Researcher: The target is a nucleotidyltransferase domain-containing protein from Chloroflexota, possibly a single domain of it: MPSNTPKPSSHSVVIKSIDRARIEQAVEQYVARLRSEHPQIERVIWFGSWVNGLPSPGSDVDLCLIVSATDKPPRERVADFLPVGFPVGIDLFVYTREEFARLQEAHPGWHASIIAGREL

The starting binder is a nanobody, numbered sequentially along its chain rather than by an antibody scheme: QVQLVESGGGLVQAGGSLRLSCAASGSSDFIQTMGWYRQAPGKQREVVATSYSTGLTNYADSVKGRFTISRDNDKNTVDLQMNNLKPEDTADYYCRAMTVDDDGGYAIYWGQGTQVTVSS

Predicted structure:
């Protein structure tokens, strides 16, 4: 630092604003890479605390990926999409279009929390 | 339903080490993600480390190089080796798991927590 004088706690507010911008940029870059590498991705929805809640700097990013088709069972899907070097944890939820459509009937609260998110 | 039980917390001098362990029981659903989170007094809960079923791991910046997460998919356990502990690492540490069933249903489970106190 160019000054040896300690900064007051307002310095932490500036750091928090920069942390949000870093996370948003990381999500945007990651999703752009996902779409480039995986043309079967139809929708990407960012939801959870970063979008609709009170995140901390270390809060997980929650992403729902809706794909046109997959030959993998649910437990095997996430491996194709996991990022390298992401600054926080990521929860990935991968559905086919048909599975996501049925989700509203099967798990309406969960479906509602996802669609309240931000389309990317 | 999954039950998560943490162990290994305690009091340790700064610079010391602790190993946390978490065991998951009670469900045949596939555990996609296991991880460690922490909550210090007066702060929001934050991710410490995440282990995916694929072997990929992710760490919060504040713990990289000092903490190591390891997962045993056969035993459904996840451990956190914490080296070079600092007073800032003092927190309640929580195990978290995310499961996925054969129909693409996801669920998130939390343990009861284990206290880590790092004295100077």
């Amino acid at each position: 630092m160019p000054s040896n004088t300690p900064k007051p706690s307002s310095h932490s507010v500036v750091i928090k604003s920069i942390d949000r911008a870093r996370i948003e940029q990381a999500v945007e870059q990651y999703v752009a890479r996902l779409r480039s590498e995986h043309p079967q991705i139809e929708r990407v929805i960012w939801f959870g605390s970063w979008v609709n809640g009170l995140p901390s700097p270390g809060s997980d990013v929650d992403l729902c990926l809706i794909v046109s088709a997959t030959d993998k069972p649910p437990r095997e899907r996430v491996a194709d999409f996991l990022p390298v070097g992401f600054p926080v944890g990521i929860d990935l939820f991968v559905y086919t279009r048909e599975e996501f459509a049925r989700l509203q009937e099967a798990h309406p609260g969960w479906h509602a929390s996802i669609i309240a998110g931000r389309e990317l | 339903q999954v039950q998560l039980v943490e162990s290994g917390g305690g009091l340790v001098q700064a610079g010391g080490s602790l190993r946390l362990s978490c065991a998951a029981s009670g469900s045949s659903d596939f555990i996609q993600t296991m991880g460690w989170y922490r909550q210090a007094p007066g702060k929001q809960r934050e991710v410490v480390a995440t282990s995916y079923s694929t072997g990929l791991t992710n760490y919060a910046d504040s713990v990289k190089g000092r903490f190591t997460i390891s997962r045993d998919n056969d035993k459904n356990t996840v451990d956190l080796q914490m080296n070079n502990l600092k007073p800032e690492d003092t927190a309640d540490y929580y195990c978290r798991a995310m499961t996925v069933d054969d129909d693409g249903g996801y669920a998130i489970y939390w343990g009861q927590g284990t206290q880590v106190t790092v004295s100077s």

Where does it sit?

Modeller: It covers the target's strand residues I90 to Y95, helical residues including P74, R75, V78 and E99, and loop residues such as S56, D60, L82 and H107. All the structures and effects I describe are computed, and none has been confirmed by experiment.

Researcher: Each step mutates the binder and is compared with the working design, the best so far. True or false: Y52→R, in CDR2, is predicted to favor binding.

Modeller: False; it is predicted to weaken it. The binder's Y52 lies against the target's L82 and hydrogen-bonds to the I90 backbone. Arginine keeps only the L82 contact, and the binder shifts, gaining contacts with the target's H107 and W110 but losing others along the helix. A flexible, charged side chain probably suits this hydrophobic patch poorly.

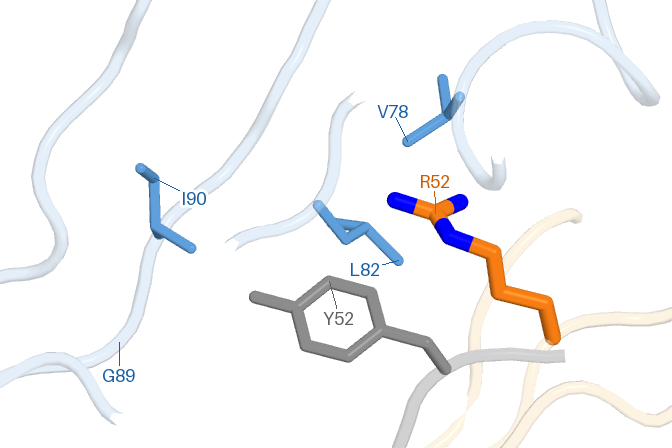
Y52→R beside V78, L82, G89 and I90, with the old side chain gray, the new one orange and target residues blue. Here and below, any dashes link polar atoms that lie close in one sampled model; a bond that most other predictions lack is treated as absent in the text.

Researcher: In which direction does R96→N, in CDR3, push predicted binding?

Modeller: Sharply downward. Arginine forms salt bridges with the target's D60 and D91, whereas the short, neutral asparagine makes no lasting contact. Those acids appear to need a positive partner.

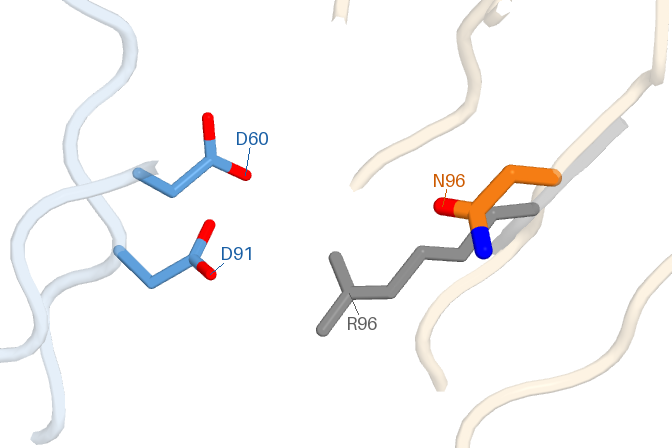
R96→N with the target's D60 and D91.

Researcher: Is the L56→F variant, in CDR2, expected to bind worse?

Modeller: No, about equally. Leucine rests on the target's L82, and phenylalanine on V84 instead. One hydrophobic contact seems to substitute for another, and L56 stays.

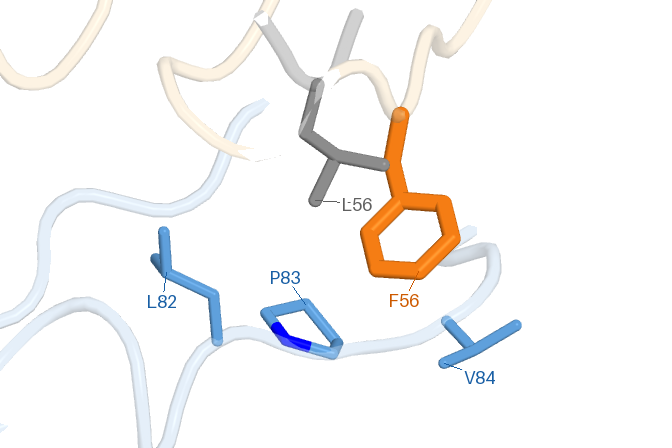
L56→F near the target's L82, P83 and V84.

Researcher: Does M98→L, in CDR3, damage the modelled interface?

Modeller: No, it likely benefits binding, and it enters the working design. Both side chains lie against the target's D91 and F93, so the contacts don't explain the gain. Branched, less flexible leucine may simply fit the strand more snugly.

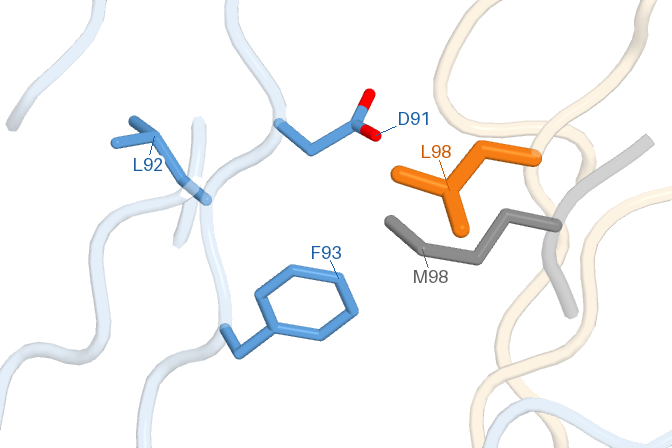
M98→L with the target's D91, L92 and F93.

Researcher: True or false: Y109→N, in CDR3, would favor binding in the model.

Modeller: False; predicted binding is essentially unaffected. Neither residue has a stable contact with the target, so there is presumably little to gain or lose. Y109 remains.

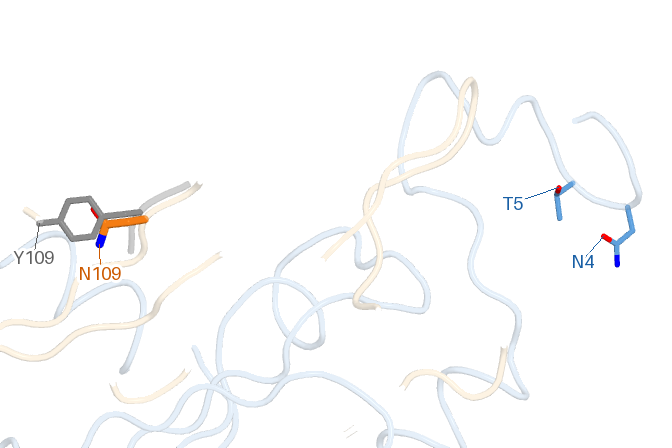
Y109→N near the target's N4 and T5.

Researcher: Which way does Y106→F, also in CDR3, move the prediction?

Modeller: Downward. Tyrosine sits against the target's F93 and Y95 and hydrogen-bonds to the V94 backbone. Phenylalanine keeps F93 but loses that bond and Y95, meeting W110 as the binder repositions. The binder's G104 gains a backbone hydrogen bond to Y95, while its V100 leaves R75. With so much moving, the missing hydroxyl may not be the whole explanation.

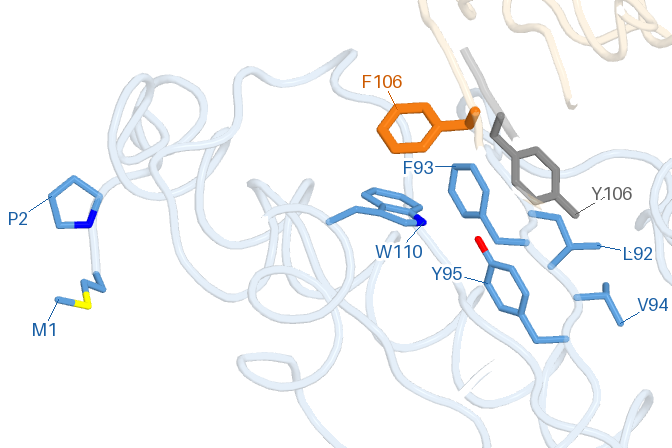
Y106→F among target residues including F93, V94, Y95 and W110.

Researcher: Is F30→L, in CDR1, predicted to bind worse?

Modeller: Yes, worse. Both residues touch the target's R75, but the binder settles differently with leucine. A flat aromatic face may hold arginine's side chain better than a smaller aliphatic group does.

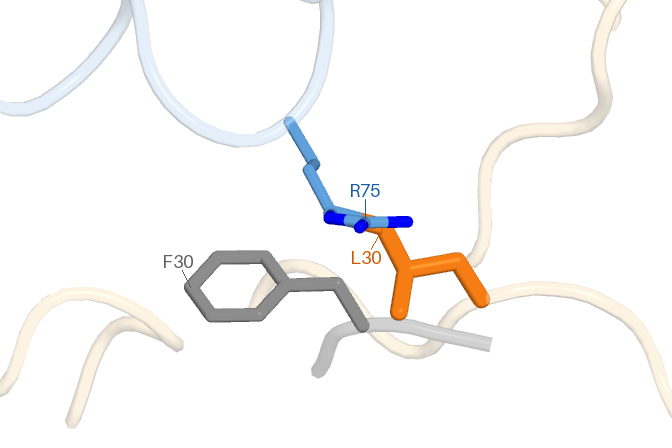
F30→L with the target's R75.

Researcher: Can you tell me whether Y106→H harms the predicted interface?

Modeller: Yes, binding likely suffers. Histidine keeps the target's F93 and gains a backbone hydrogen bond with S3, but gives up Y95 and the V94 bond. The binder's framework residues R45 and V47 also lose their hold on S56 and G58. The smaller, more polar ring seems unable to span both target aromatics.

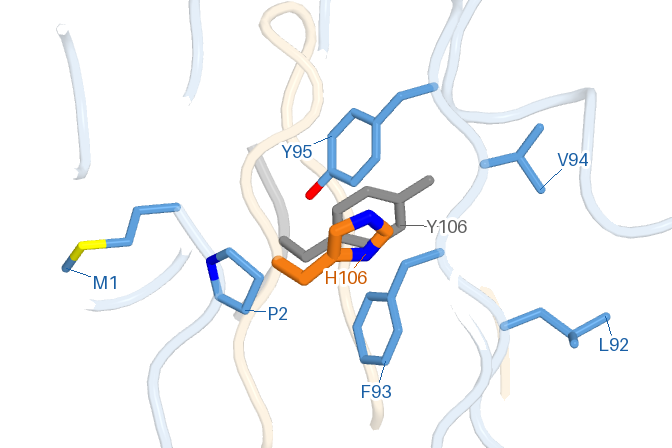
Y106→H near the target's M1, P2 and L92 to Y95.

Researcher: True or false: G105→I, in CDR3, is expected to favor binding.

Modeller: True, and it is carried forward. Glycine has no persistent contact, while isoleucine reaches the target's H107. That added nonpolar surface plausibly outweighs the accompanying loss of contact between the binder's V100 and the target's R75.

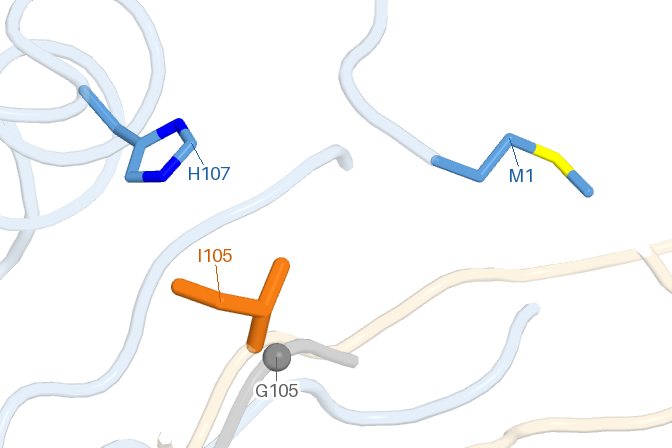
G105→I with the target's M1 and H107.

Researcher: Where does N58→S, in CDR2, take computed binding?

Modeller: Downward. In this working design, asparagine only grazes the target's loop from F86 to G89, and the shorter serine brushes F86 alone. Reach may matter here, though such light contacts are a thin explanation.

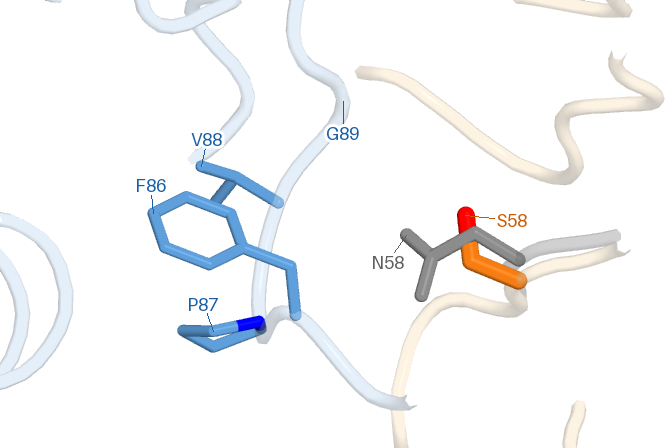
N58→S beside the target's F86, P87, V88 and G89.

Researcher: Should we expect Q32→V, in CDR1, to bind worse?

Modeller: Yes, the prediction is worse. Glutamine lies against the target's V78 and, in the working design, hydrogen-bonds to the L92 backbone. Valine keeps V78 but has no polar group for that bond. The binder's V100 regains R75, apparently without making up the loss.

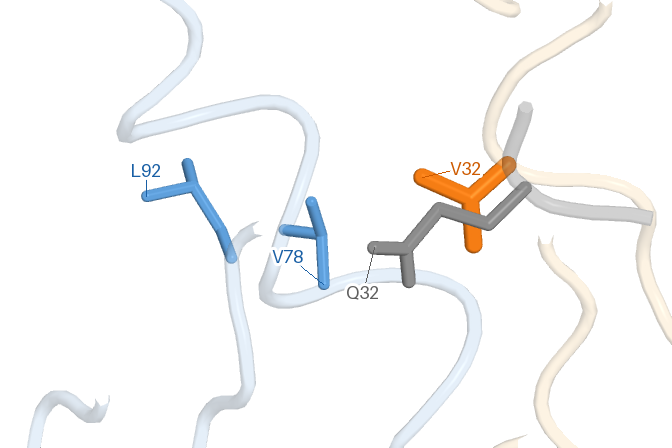
Q32→V with the target's V78 and L92.

Researcher: Does Q32→E damage the interface in the model?

Modeller: Yes, binding likely suffers. Glutamate has nearly glutamine's shape and still touches the target's V78, yet the L92 bond disappears again. Its carboxylate cannot donate a hydrogen bond, so both substitutions suggest that this position needs a donor.

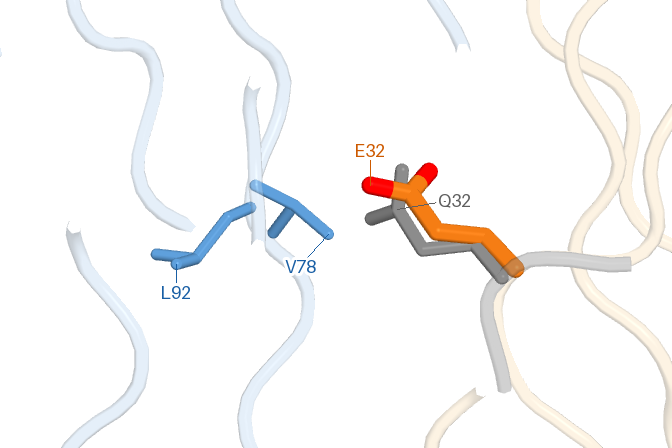
Q32→E with the target's V78 and L92.

Researcher: True or false: G104→K, in CDR3, would improve predicted binding.

Modeller: False; it would reduce it. Glycine makes only glancing contact with the target's P74 and Y95. Lysine presses against both and against E99, with which it forms a salt bridge, but it also brings positive charge close to the target's R77. Repulsion or bulk may outweigh the new contacts.

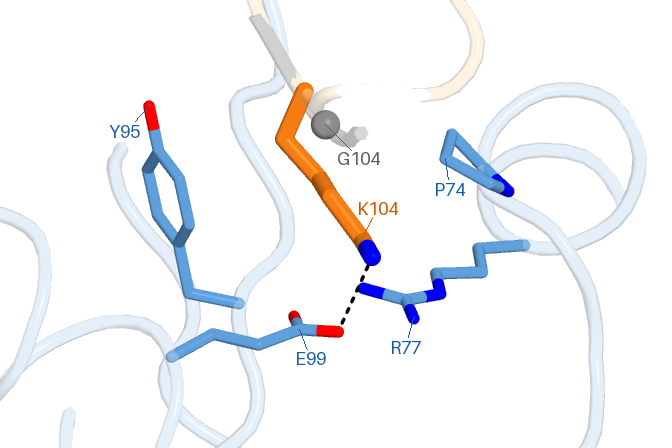
G104→K among the target's P74, R77, Y95 and E99.

Researcher: And in which direction does G104→A push the prediction?

Modeller: Upward, so it joins the working design. Alanine turns glycine's faint touch into close contact with the target's P74, Y95 and E99, without placing a charge near R77. A methyl group seems enough to fill the space, and it may also steady the loop.

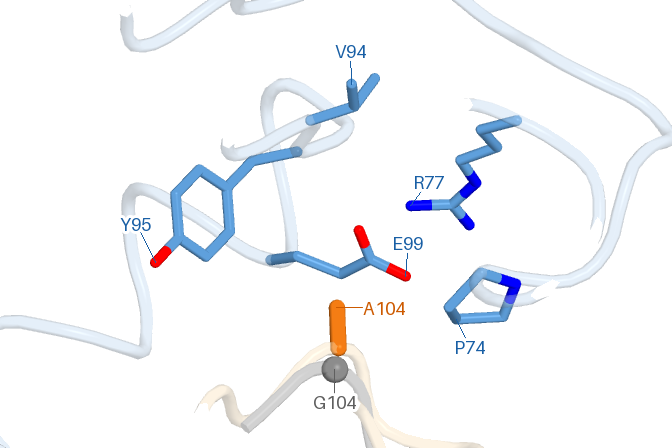
G104→A among the target's P74, R77, V94, Y95 and E99.

Researcher: Is the Y106→M variant modelled to bind worse?

Modeller: Yes, much worse. Methionine retains the target's F93 but loses Y95 and the V94 hydrogen bond, although the binder's V100 returns to R75. Hydrophobicity without a broad ring appears insufficient.

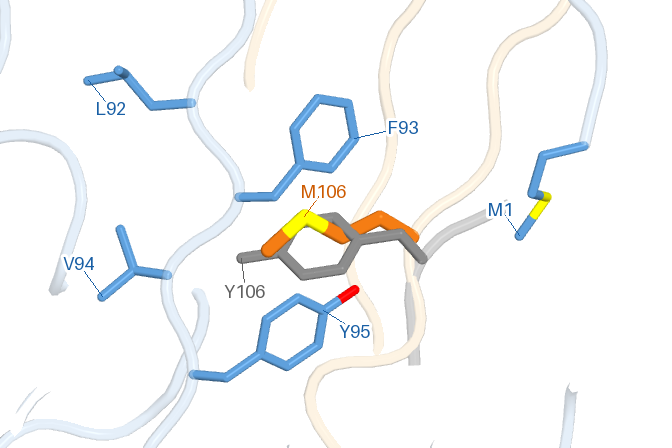
Y106→M near the target's M1 and L92 to Y95.

Researcher: Would Y106→V hurt the computed interface?

Modeller: Yes, binding likely suffers badly. Of tyrosine's partners, valine too keeps only F93, probably because it is too short to reach farther. Elsewhere, the binder's A104 loses the target's E99, its N58 trades packing against V88 and G89 for a hydrogen bond to the V88 backbone, and its Y37 gains packing against D60.

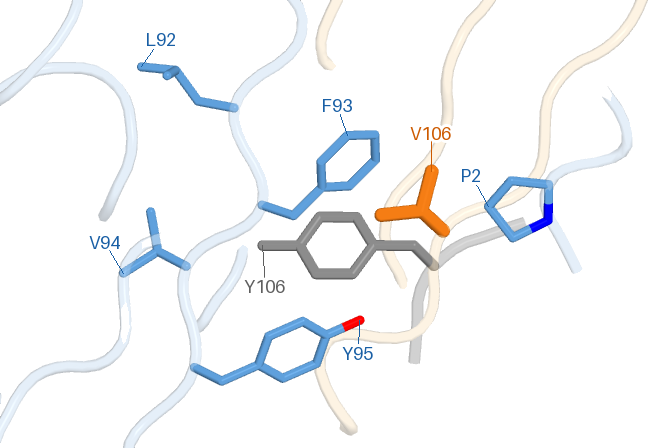
Y106→V near the target's P2 and L92 to Y95.

Researcher: True or false: Y52→F is predicted to favor binding.

Modeller: False; the prediction holds about level, and Y52 stays. Phenylalanine loses the hydrogen bond to the target's I90 backbone but still lies against L82 and I90, and adds V78. The binder's Q44 also gains a bond to the L54 backbone. Set beside the arginine result, this suggests the ring matters more than the hydroxyl.

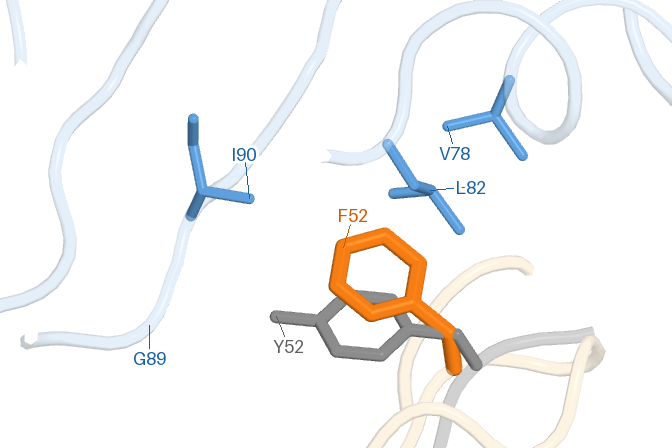
Y52→F with the target's V78, L82, G89 and I90.

Researcher: With A104 and I105 now in place, which way does Y106→F move predicted binding?

Modeller: Nowhere much, so tyrosine is retained. Phenylalanine again lacks the V94 hydrogen bond, but this time it stays against both F93 and Y95 of the target. Every substitution here that lost Y95 fared worse, so spanning both aromatics looks like the main requirement. The two neighboring mutations may help hold the ring in place, though their roles can't be separated.

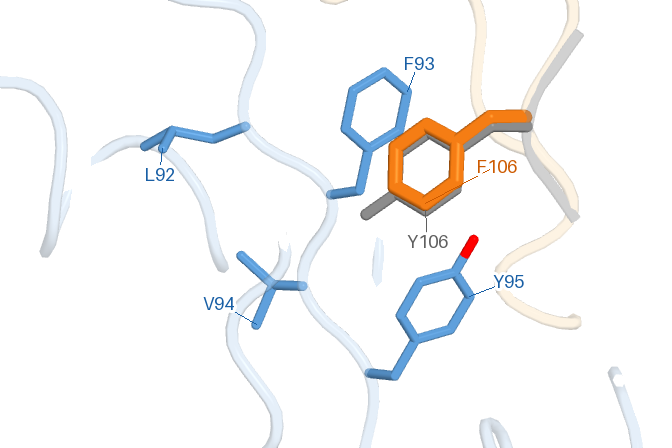
Y106→F with the target's L92, F93, V94 and Y95.

Researcher: Is L98→Y expected to bind worse?

Modeller: Yes, far worse. Tyrosine keeps the target's F93 and hydrogen-bonds to the L92 backbone, but it loses contact with D91, and the binder's Q32 loses its own L92 bond. The binder's R96 regains D60 and its V100 regains R75, to little avail. The ring is probably too bulky for a spot that accommodates leucine or methionine.

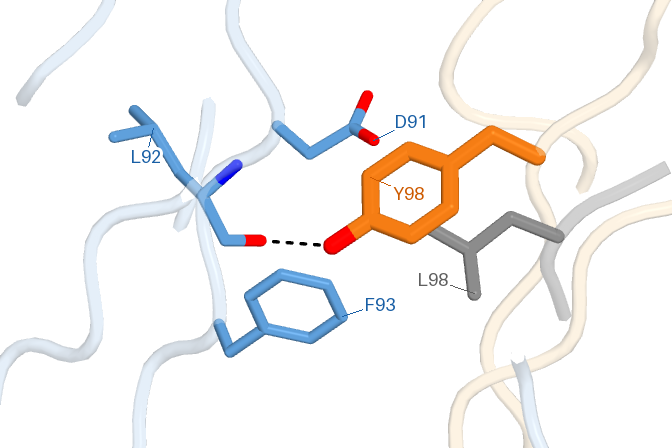
L98→Y with the target's D91, L92 and F93.

Researcher: Which design comes out best overall?

Modeller: The one carrying M98→L + G104→A + G105→I, all in CDR3. It has a confidently modelled interface and is predicted to bind far better than the starting nanobody. Its sequence is: QVQLVESGGGLVQAGGSLRLSCAASGSSDFIQTMGWYRQAPGKQREVVATSYSTGLTNYADSVKGRFTISRDNDKNTVDLQMNNLKPEDTADYYCRALTVDDDAIYAIYWGQGTQVTVSS

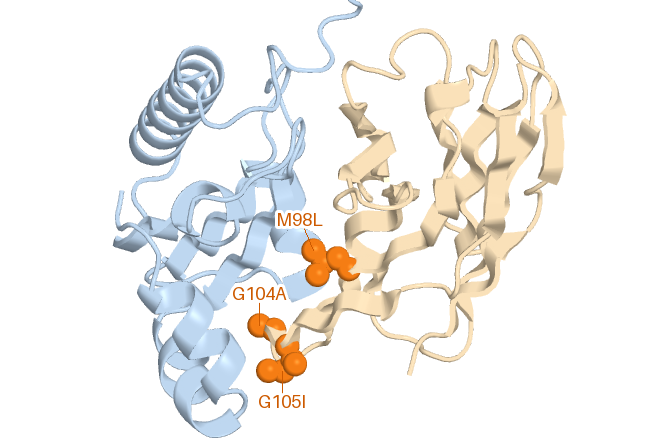
The final complex, with the target pale blue, the binder pale orange and the side chains that differ from the start as orange spheres.

Researcher: So what does this target want from a binder?

Modeller: The predictions favor a CDR3 fitted closely to the target's strand: positively charged R96 at D91, a compact hydrophobic L98 against D91 and F93, and an aromatic ring at 106 spanning F93 and Y95, most reliably tyrosine. Beside that ring, they favor a small alanine at 104 against P74, Y95 and E99, and isoleucine at 105 reaching H107.

Around this core, they favor aromatic F30 on the target's R75, the Q32 amide bonding to the L92 backbone, an aromatic at 52 over L82 and I90, and asparagine over serine at 58. Binder positions 56 and 109 tolerate the substitutions tried.

They disfavor removing the charge at 96, placing a long cation at 52 or 104, losing the donor at 32, crowding 98 with tyrosine, and putting a smaller or nonaromatic side chain at 106. Even a new salt bridge or hydrogen bond can accompany weaker predicted binding when the side chain suits its surroundings poorly.